# A nanobody against a STAS domain protein, mutation by mutation

The nanobody covers a surface made of the target's N-terminal loop, the strand that follows it, and a neighbouring helical face bearing both acidic and basic side chains. The target is a STAS domain-containing protein from Micromonosporaceae.

Target sequence: MTTATVDVTTSSDGTLVIHPLGRLDAEDTIGLRRTVVRAIRHDRPLRLVLDLTDAVDLDPINLGTLAAACHLGDDHQVAVFLDHRSPALAERLHAAGVPRHRLRHVS

Starting nanobody: QVQLQESGGGLVQAGGSLKLSCTASGLTLSSYGTGWFRQIARKKREFVASINRNGDYTNYLDSVKGRFIISRDDAKNTLYLQMNSLKPEDTAVYYCAAAKGRFVSSNEDYYAYWGQGTQVTVSS

Predicted complex (target, then binder):
């Protein structure tokens, strides 16, 4: 099992990408929330992408964090998108409060 | 007190190789995301490579991918950058860095600890 990590990258157009990989433990989950909050409140990119294509078995606390990120982004004029490859994950994210227009299926 | 110390820089001909080292004191590198950045004269510092705390996830600047290899020796608390097939455009001051936590990033603002830098000069 690959140890979980989170990669944070800024693309050339200013889009901030937060990319969790693997299965996040409790400390990783706290770090992810802190990173998302920093991105939205301090960095304030026009677009924040949460790339979930390599995340494994996101637990409900992480789903809640991602849904909260969408609402925090709305309050701070940051367009938040969640990229996924799993319709099952997308449905769980929507159930947790992520608006469907923020969910992007990537191939 | 935390200190990162780079070594291994120098003058090398194009096509040559160098191996940079970064020895840490005051922190354990395997507890943090770590990476290498470089600053070409009169330009912003740019990301070169990163390695996560367990050493099983790496990322590279596209222009160095396949030529540079980041690695870490946890027993020596030392981060490495093997630089192969060097080109004149690789000429820069190279810095090692440790993140503010477990995460890795191509964004220098996520790094809390920095070395003083080591000069690499690639002549044609």
């Amino acid at each position: 099992m690959t140890t979980a990590t989170v990669d944070v990258t800024t693309s050339s157009d200013g889009t901030l990408v937060i990319h969790p990989l693997g299965r996040l433990d409790a400390e990783d989950t706290i770090g992810l929330r802190r990173t998302v909050v920093r991105a939205i409140r301090h960095d304030r990119p026009l677009r924040l992408v949460l790339d979930l294509t390599d995340a494994v078995d996101l637990d409900p606390i992480n789903l809640g964090t991602l849904a909260a990120a969408c609402h925090l982004g709305d309050d701070h004029q940051v367009a938040v998108f969640l990229d996924h490859r799993s319709p099952a994950l997308a449905e769980r994210l929507h159930a947790a409060g992520v608006p469907r227009h923020r969910l992007r299926h990537v191939s | 007190q935390v200190q990162l110390q780079e070594s291994g820089g120098g003058l090398v001909q194009a096509g040559g190789s160098l191996k940079l080292s970064c020895t840490a004191s005051g922190l354990t590198l395997s507890s943090y995301g770590t990476g290498w950045f470089r600053q070409i004269a009169r330009k912003k510092r740019e990301f070169v490579a990163s390695i996560n705390r367990n050493g099983d996830y790496t990322n590279y600047l596209d222009s160095v991918k396949g030529r540079f290899i980041i690695s870490r020796d946890d027993a020596k608390n030392t981060l490495y950058l093997q630089m192969n097939s060097l080109k004149p455009e690789d000429t820069a001051v190279y810095y090692c860095a440790a993140a503010k936590g477990r995460f890795v990033s191509s964004n220098e603002d996520y790094y809390a600890y920095w070395g003083q830098g080591t000069q690499v000069t690639v002549s044609s």

Numbering runs sequentially along each chain, with no antibody scheme. Every structure and outcome here comes from computer prediction, and none from experiment. All mutations are in the binder, and each mutant is built from and compared with the current lead, initially the starting nanobody.

## Mutant 1

Q: What does N52->D + Y57->P do in CDR2?

A: It brings a large predicted loss, with no reliable binding pose. Binder N52 only grazes target T3 and T5, but Y57 lies against target T5, D7 and L21 and hydrogen-bonds to D7. Proline lacks both ring surface and hydroxyl, a plausible cause, though the new aspartate may contribute.

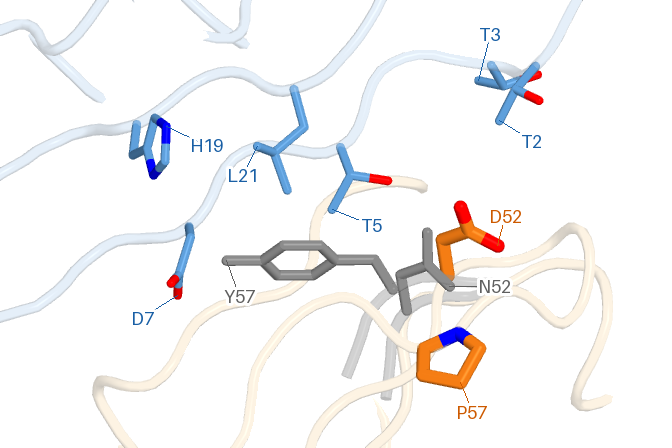
Y57->P + N52->D near target T3, T5, D7 and L21, with old side chains gray, new ones orange and target residues blue. The close-ups each come from a single predicted structure, whose polar contacts are dashed; only those that persist from model to model count as bonds in the text.

## Mutant 2

Q: How does S105->H + S106->G fare in CDR3?

A: The modelled interaction gets much weaker, and the binder's placement becomes uncertain. Both serines hydrogen-bond to the backbone of target V8, S106 through its own backbone. A bulky histidine or a flexible glycine could disturb this strand-like pairing.

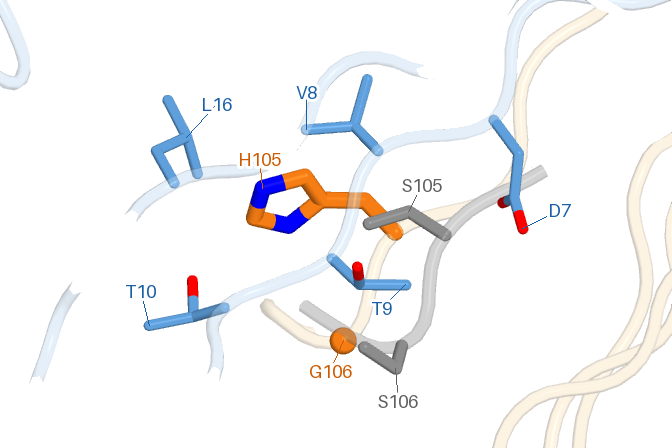
S105->H + S106->G beside target D7, V8, T9 and T10.

## Mutant 3

Q: What follows from D56->G + S106->A?

A: The pair is expected to reduce affinity sharply, and no dependable pose emerges. Binder D56 in CDR2 merely brushes target T2 and T3, while alanine could in principle keep the backbone bond from position 106 to target V8. The contacts do not explain so large a loss.

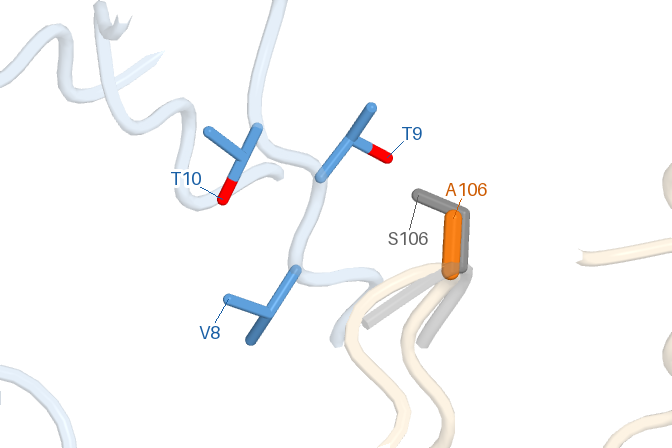
S106->A near target V8, T9 and T10, with the mutant laid onto the earlier design's pose.

## Mutant 4

Q: What about N54->R + D109->S, in CDR2 and CDR3?

A: The modelled interaction is essentially unchanged. Binder position 54 gives up its hydrogen bond and packing with target T3, and position 109 loses its faint touch on target R38. Binder Y110 leaves target T35, while Y57 gains target T3 and F103 gains target D28, so the changes may cancel. The current lead stays.

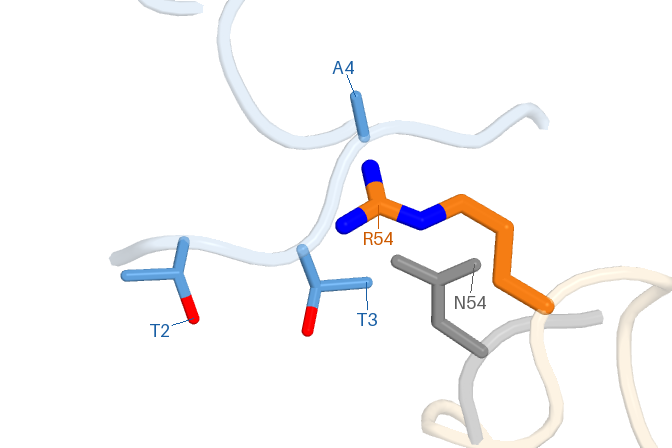
N54->R beside target T2, T3 and A4.

## Mutant 5

Q: How does R53->L + D109->Q compare?

A: This is a predicted gain, and the mutant becomes the current lead. Binder position 53 in CDR2 loses a marginal contact with target T3, while Q109 lightly touches target D43 as well as R38. Binder F103 picks up target D28, and both F103 and Y110 leave target T35. A longer, neutral amide may suit the acidic D43 better than aspartate, but neither mutation is tested alone.

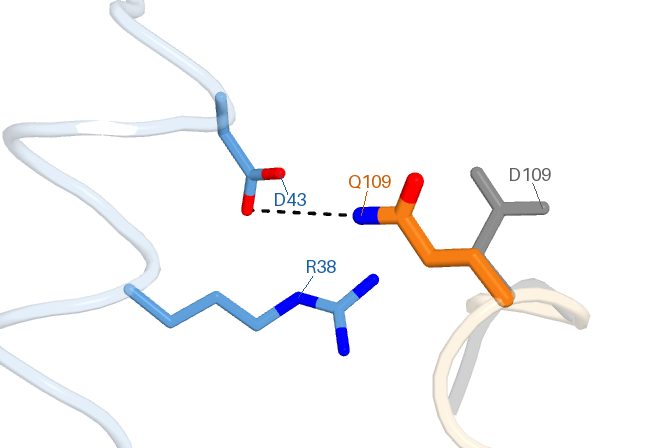
D109->Q next to target R38 and D43.

## Mutant 6

Q: What happens with Y110->E in CDR3?

A: The modelled interaction gets far weaker. Glutamate forms a salt bridge with target R38 but gives up the tyrosine's packing on target V8 and hydrogen bond to D43. Binder R102 also loses its salt bridge to target E27, and F103 its contact with target D28. The new charge pair apparently cannot replace the ring and hydroxyl.

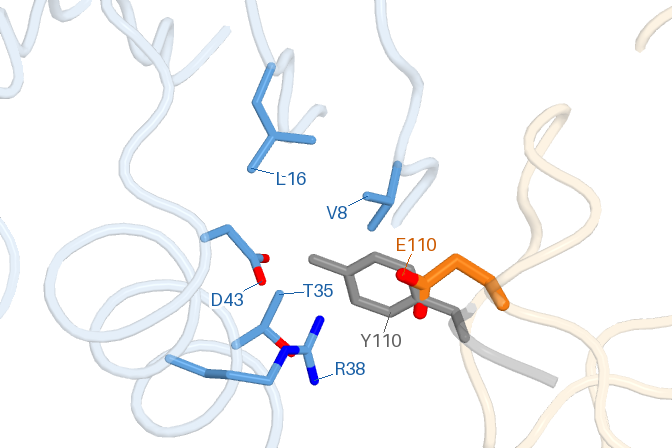
Y110->E among target V8, T35, R38 and D43.

## Mutant 7

Q: What is the effect of G101->D + F103->T in CDR3?

A: The pair is expected to enhance affinity and is carried forward. Binder G101 has no stable contact, whereas D101 forms a salt bridge with target R34. T103 keeps the phenylalanine's contact with target V6 but drops D28, G31 and L32. Binder N52 gains a hydrogen bond to target T5, and S106 settles against target T9. Either the salt bridge or an easier fit for the smaller threonine could be responsible.

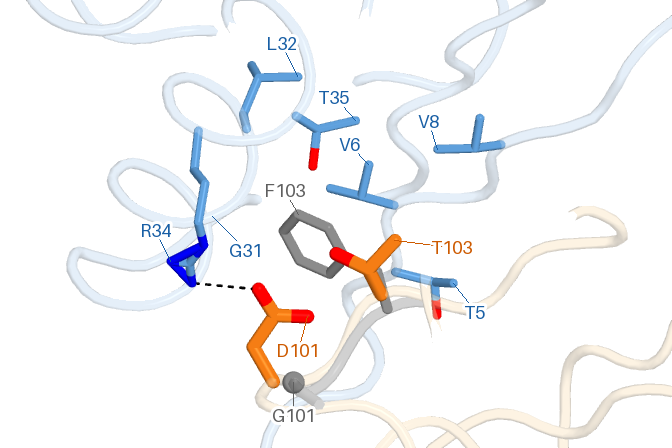
F103->T + G101->D near target V6, G31, L32 and R34.

## Mutant 8

Q: Where does S106->Y take the design?

A: To a large predicted loss, without a trustworthy pose. Binder S106 pairs its backbone with target V8 and rests against T9. Mutants with glycine or alanine here also lose heavily, albeit alongside other mutations, so this spot may need a side chain that is both small and polar.

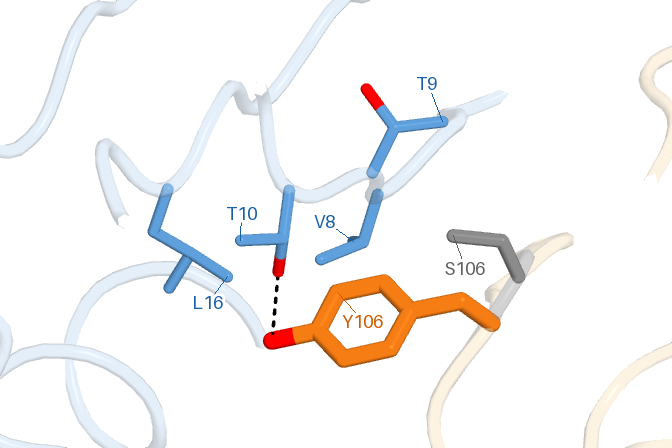
S106->Y beside target V8, T9, T10 and L16.

## Mutant 9

Q: What does L53->R, restoring the starting residue, do?

A: The modelled interaction gets stronger, making this the current lead. Leucine makes no lasting contact, and arginine only skims target T3. However, binder D56 gains a hydrogen bond to the backbone of T3, while S106 leaves target T9. Arginine may help indirectly by positioning CDR2. This hints that D109->Q drove the gain in mutant 5, although the background has since changed.

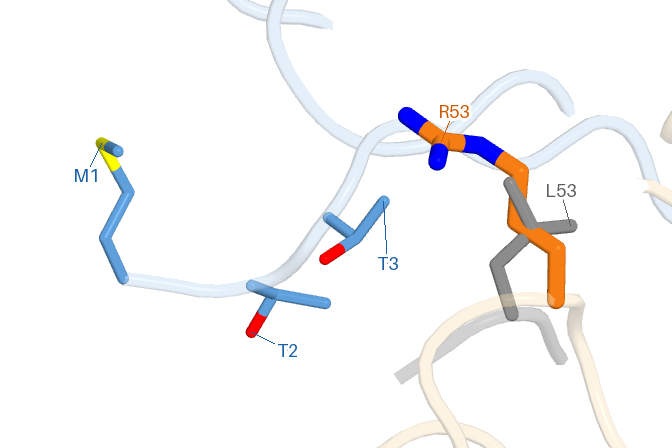
L53->R near target M1, T2 and T3.

## Mutant 10

Q: How does V104->I + S105->G turn out?

A: It is expected to reduce affinity. Binder I104 keeps the backbone bonds to target V6 and V8 and the packing on D7, and adds T5. G105, however, loses the serine's hydrogen bond and packing with target V8. That makes glycine the likelier cause, though it is not isolated.

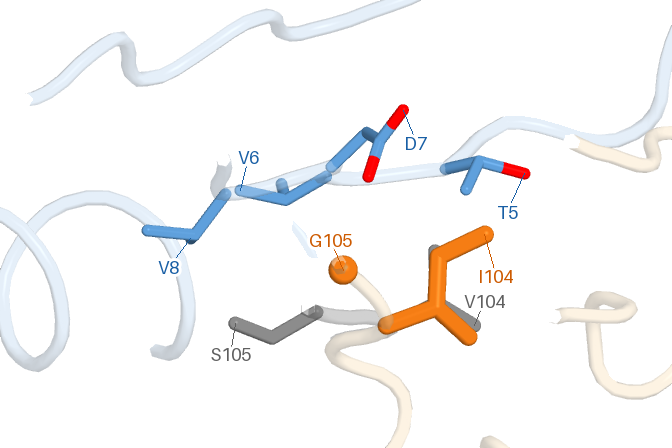
V104->I + S105->G along target T5, V6, D7 and V8.

## Mutant 11

Q: What comes of D101->V + V104->Y?

A: A large predicted loss, with no well-defined complex. Valine at binder position 101 cannot form the salt bridge to target R34. Tyrosine at 104 may also be too bulky where the binder's backbone pairs with target V6 and V8.

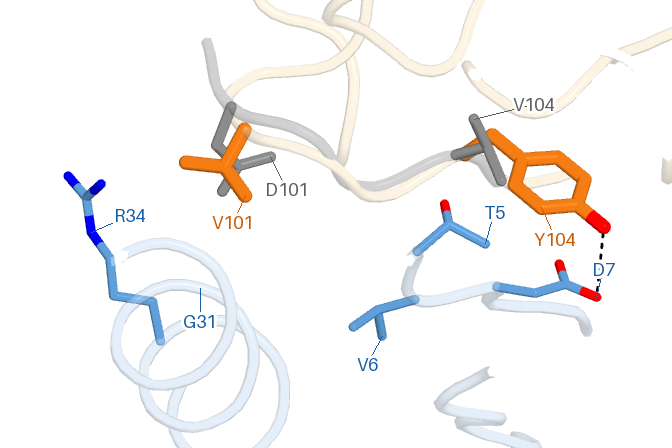
V104->Y + D101->V near target T5, V6, D7 and R34.

## Mutant 12

Q: What does Y57->E do on its own?

A: The modelled interaction gets much weaker, and the pose is no longer reliable. Glutamate removes the ring that covers target T5, D7 and L21. It would also put a negative charge beside D7, which accepts a hydrogen bond from the tyrosine. Both effects probably matter.

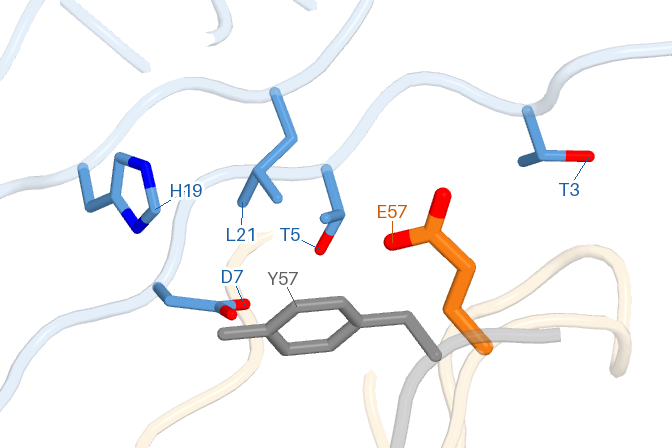
Y57->E facing target T5, D7, H19 and L21.

## Mutant 13

Q: How does the design respond to Y110->L?

A: With a predicted loss. Binder Y110 rests on target V8 and R38 and hydrogen-bonds to D43, whereas leucine only grazes R38. Binder Q109 also loses its backbone hydrogen bond to R38. Hydrophobicity alone seems insufficient without the tyrosine's reach and hydroxyl.

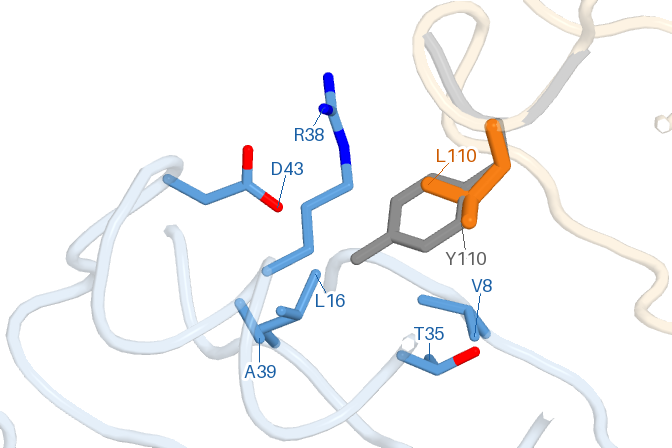
Y110->L among target V8, L16, R38 and D43.

## Mutant 14

Q: What results from T103->Y + V104->Y?

A: Affinity is expected to fall steeply, and the binder finds no convincing pose. Binder T103 sits against target V6, and V104 pairs with the target strand. Adjacent tyrosines may crowd this segment. Since phenylalanine is accommodated at 103 in the starting design, position 104 is the stronger suspect.

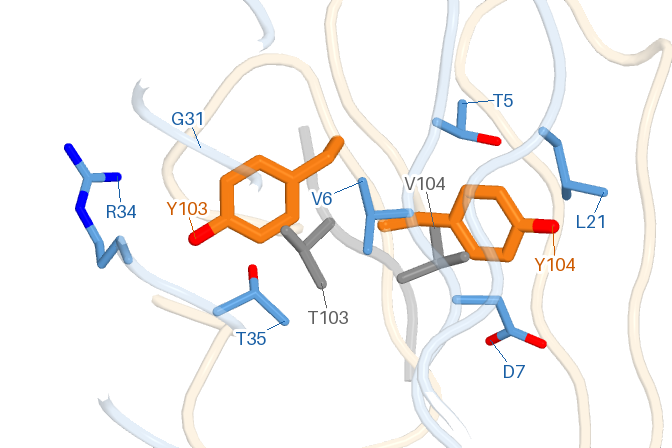
V104->Y + T103->Y near target V6, D7, G31 and T35.

## Mutant 15

Q: How about S105->H + Q109->D?

A: The modelled interaction gets far weaker. Binder H105 still touches target V8 but loses the hydrogen bond to its backbone. In the current lead, Q109 hydrogen-bonds to target D43 and, through its backbone, to R38; aspartate keeps neither bond. Binder Y57, N107 and Y110 also lose contacts with target T5, T10 and V8 respectively, suggesting a wider loosening to which either mutation could contribute.

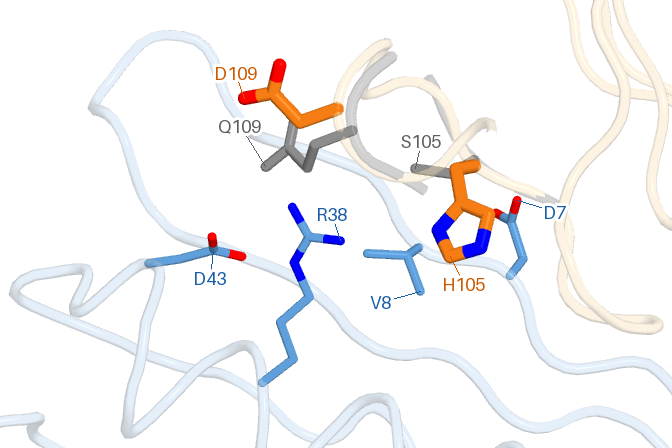
S105->H + Q109->D near target D7, V8, R38 and D43.

## Mutant 16

Q: What is the outcome of D101->V + T103->Y?

A: It is a large predicted loss, and the pose cannot be trusted. The charge that pairs with target R34 disappears, and a large ring replaces the threonine against target V6. Sharing D101->V with mutant 11, this result supports a role for the salt bridge without proving it.

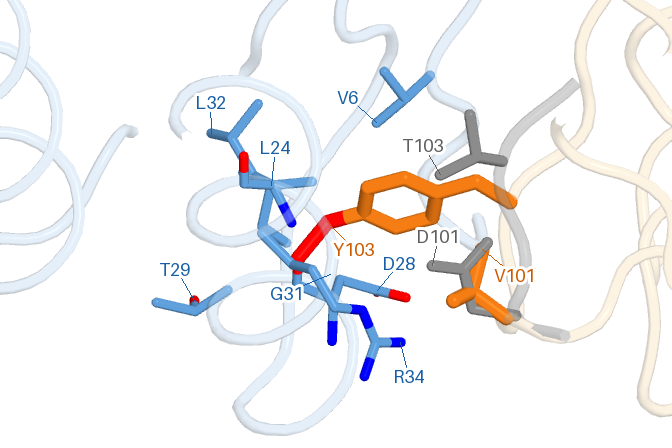
T103->Y + D101->V near target V6, G31, L32 and R34.

## Mutant 17

Q: What does N107->Y + Y110->L produce in CDR3?

A: The pair is expected to reduce affinity. Binder Y107 trades the asparagine's hydrogen bond to target T10 for packing on V8, L16 and D43 and a hydrogen bond to D43. L110 touches target V8 but lacks the tyrosine's contacts with R38 and D43. The relocated tyrosine does not make up for Y110->L, itself a predicted loss.

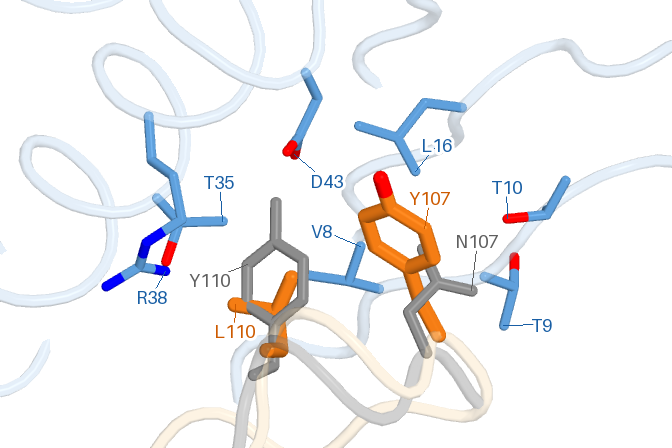
Y110->L + N107->Y among target V8, T10, L16, R38 and D43.

## Mutant 18

Q: How does Y57->G + Y110->F perform?

A: The modelled interaction gets much weaker, leaving no credible pose. Glycine removes the whole side chain facing target T5, D7 and L21, and phenylalanine lacks the hydroxyl that bonds to target D43. Y57->G is probably the more disruptive, but the pair cannot show whether F110 is tolerated.

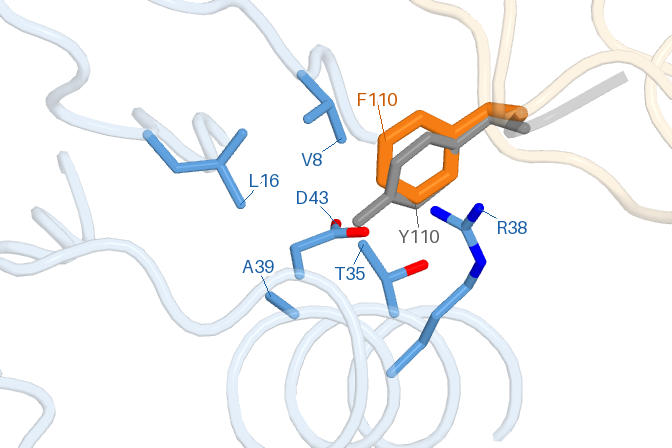
Y110->F near target V8, R38, A39 and D43.

## Mutant 19

Q: What happens with Y57->I?

A: A large predicted loss follows, with the binder's position left uncertain. Isoleucine is hydrophobic but offers neither a flat ring over target T5, D7 and L21 nor a hydrogen bond to D7. Proline, glutamate and glycine cannot supply that combination either, suggesting that the site depends on it.

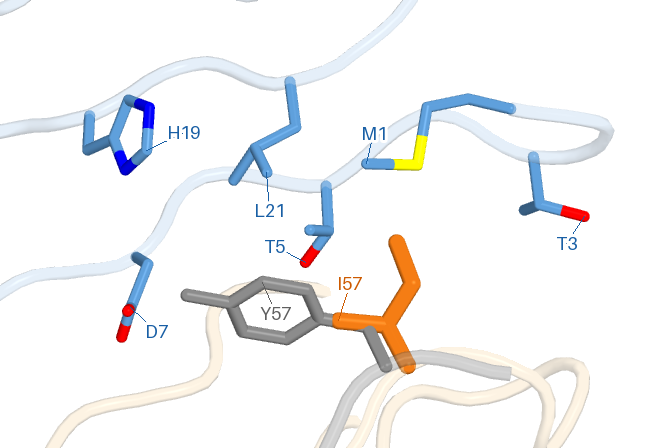
Y57->I facing target T5, D7, H19 and L21.

## The final design and what the target wants

The best design overall is mutant 9, which differs from the start by G101->D + F103->T + D109->Q. Its interface is confidently modelled and represents a large predicted gain over the starting nanobody.

Final sequence: QVQLQESGGGLVQAGGSLKLSCTASGLTLSSYGTGWFRQIARKKREFVASINRNGDYTNYLDSVKGRFIISRDDAKNTLYLQMNSLKPEDTAVYYCAAAKDRTVSSNEQYYAYWGQGTQVTVSS

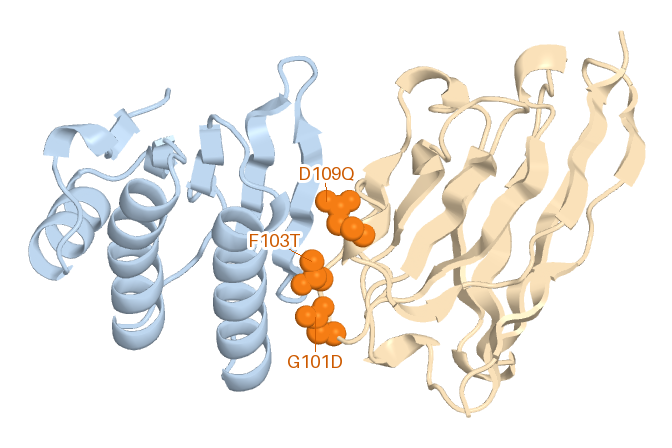
The whole final complex, with the target pale blue, the binder pale orange and side chains that differ from the start as orange spheres.

The predictions favor a CDR3 that pairs backbone to backbone with target V6 and V8, using compact side chains at binder T103, V104, S105 and S106, followed by N107 bonding to target T10. They also favor tyrosines at binder 57, over target T5, D7 and L21, and at binder 110, against target V8, R38 and D43.

On the helical face, the favored design matches charges: binder D101 meets target R34, and binder R102, never mutated here, meets target D25, E27 and D28. A neutral glutamine at binder 109 bonds to target D43. In CDR2, arginine is preferred to leucine at 53, while polar N52, N54 and D56 bond to target T3 or T5.

The predictions argue against replacing either tyrosine, giving up the serines at 105 and 106, or combining bulky rings in the strand-pairing segment with other disruptions. They also discourage buying a salt bridge at the cost of existing packing and hydrogen bonds.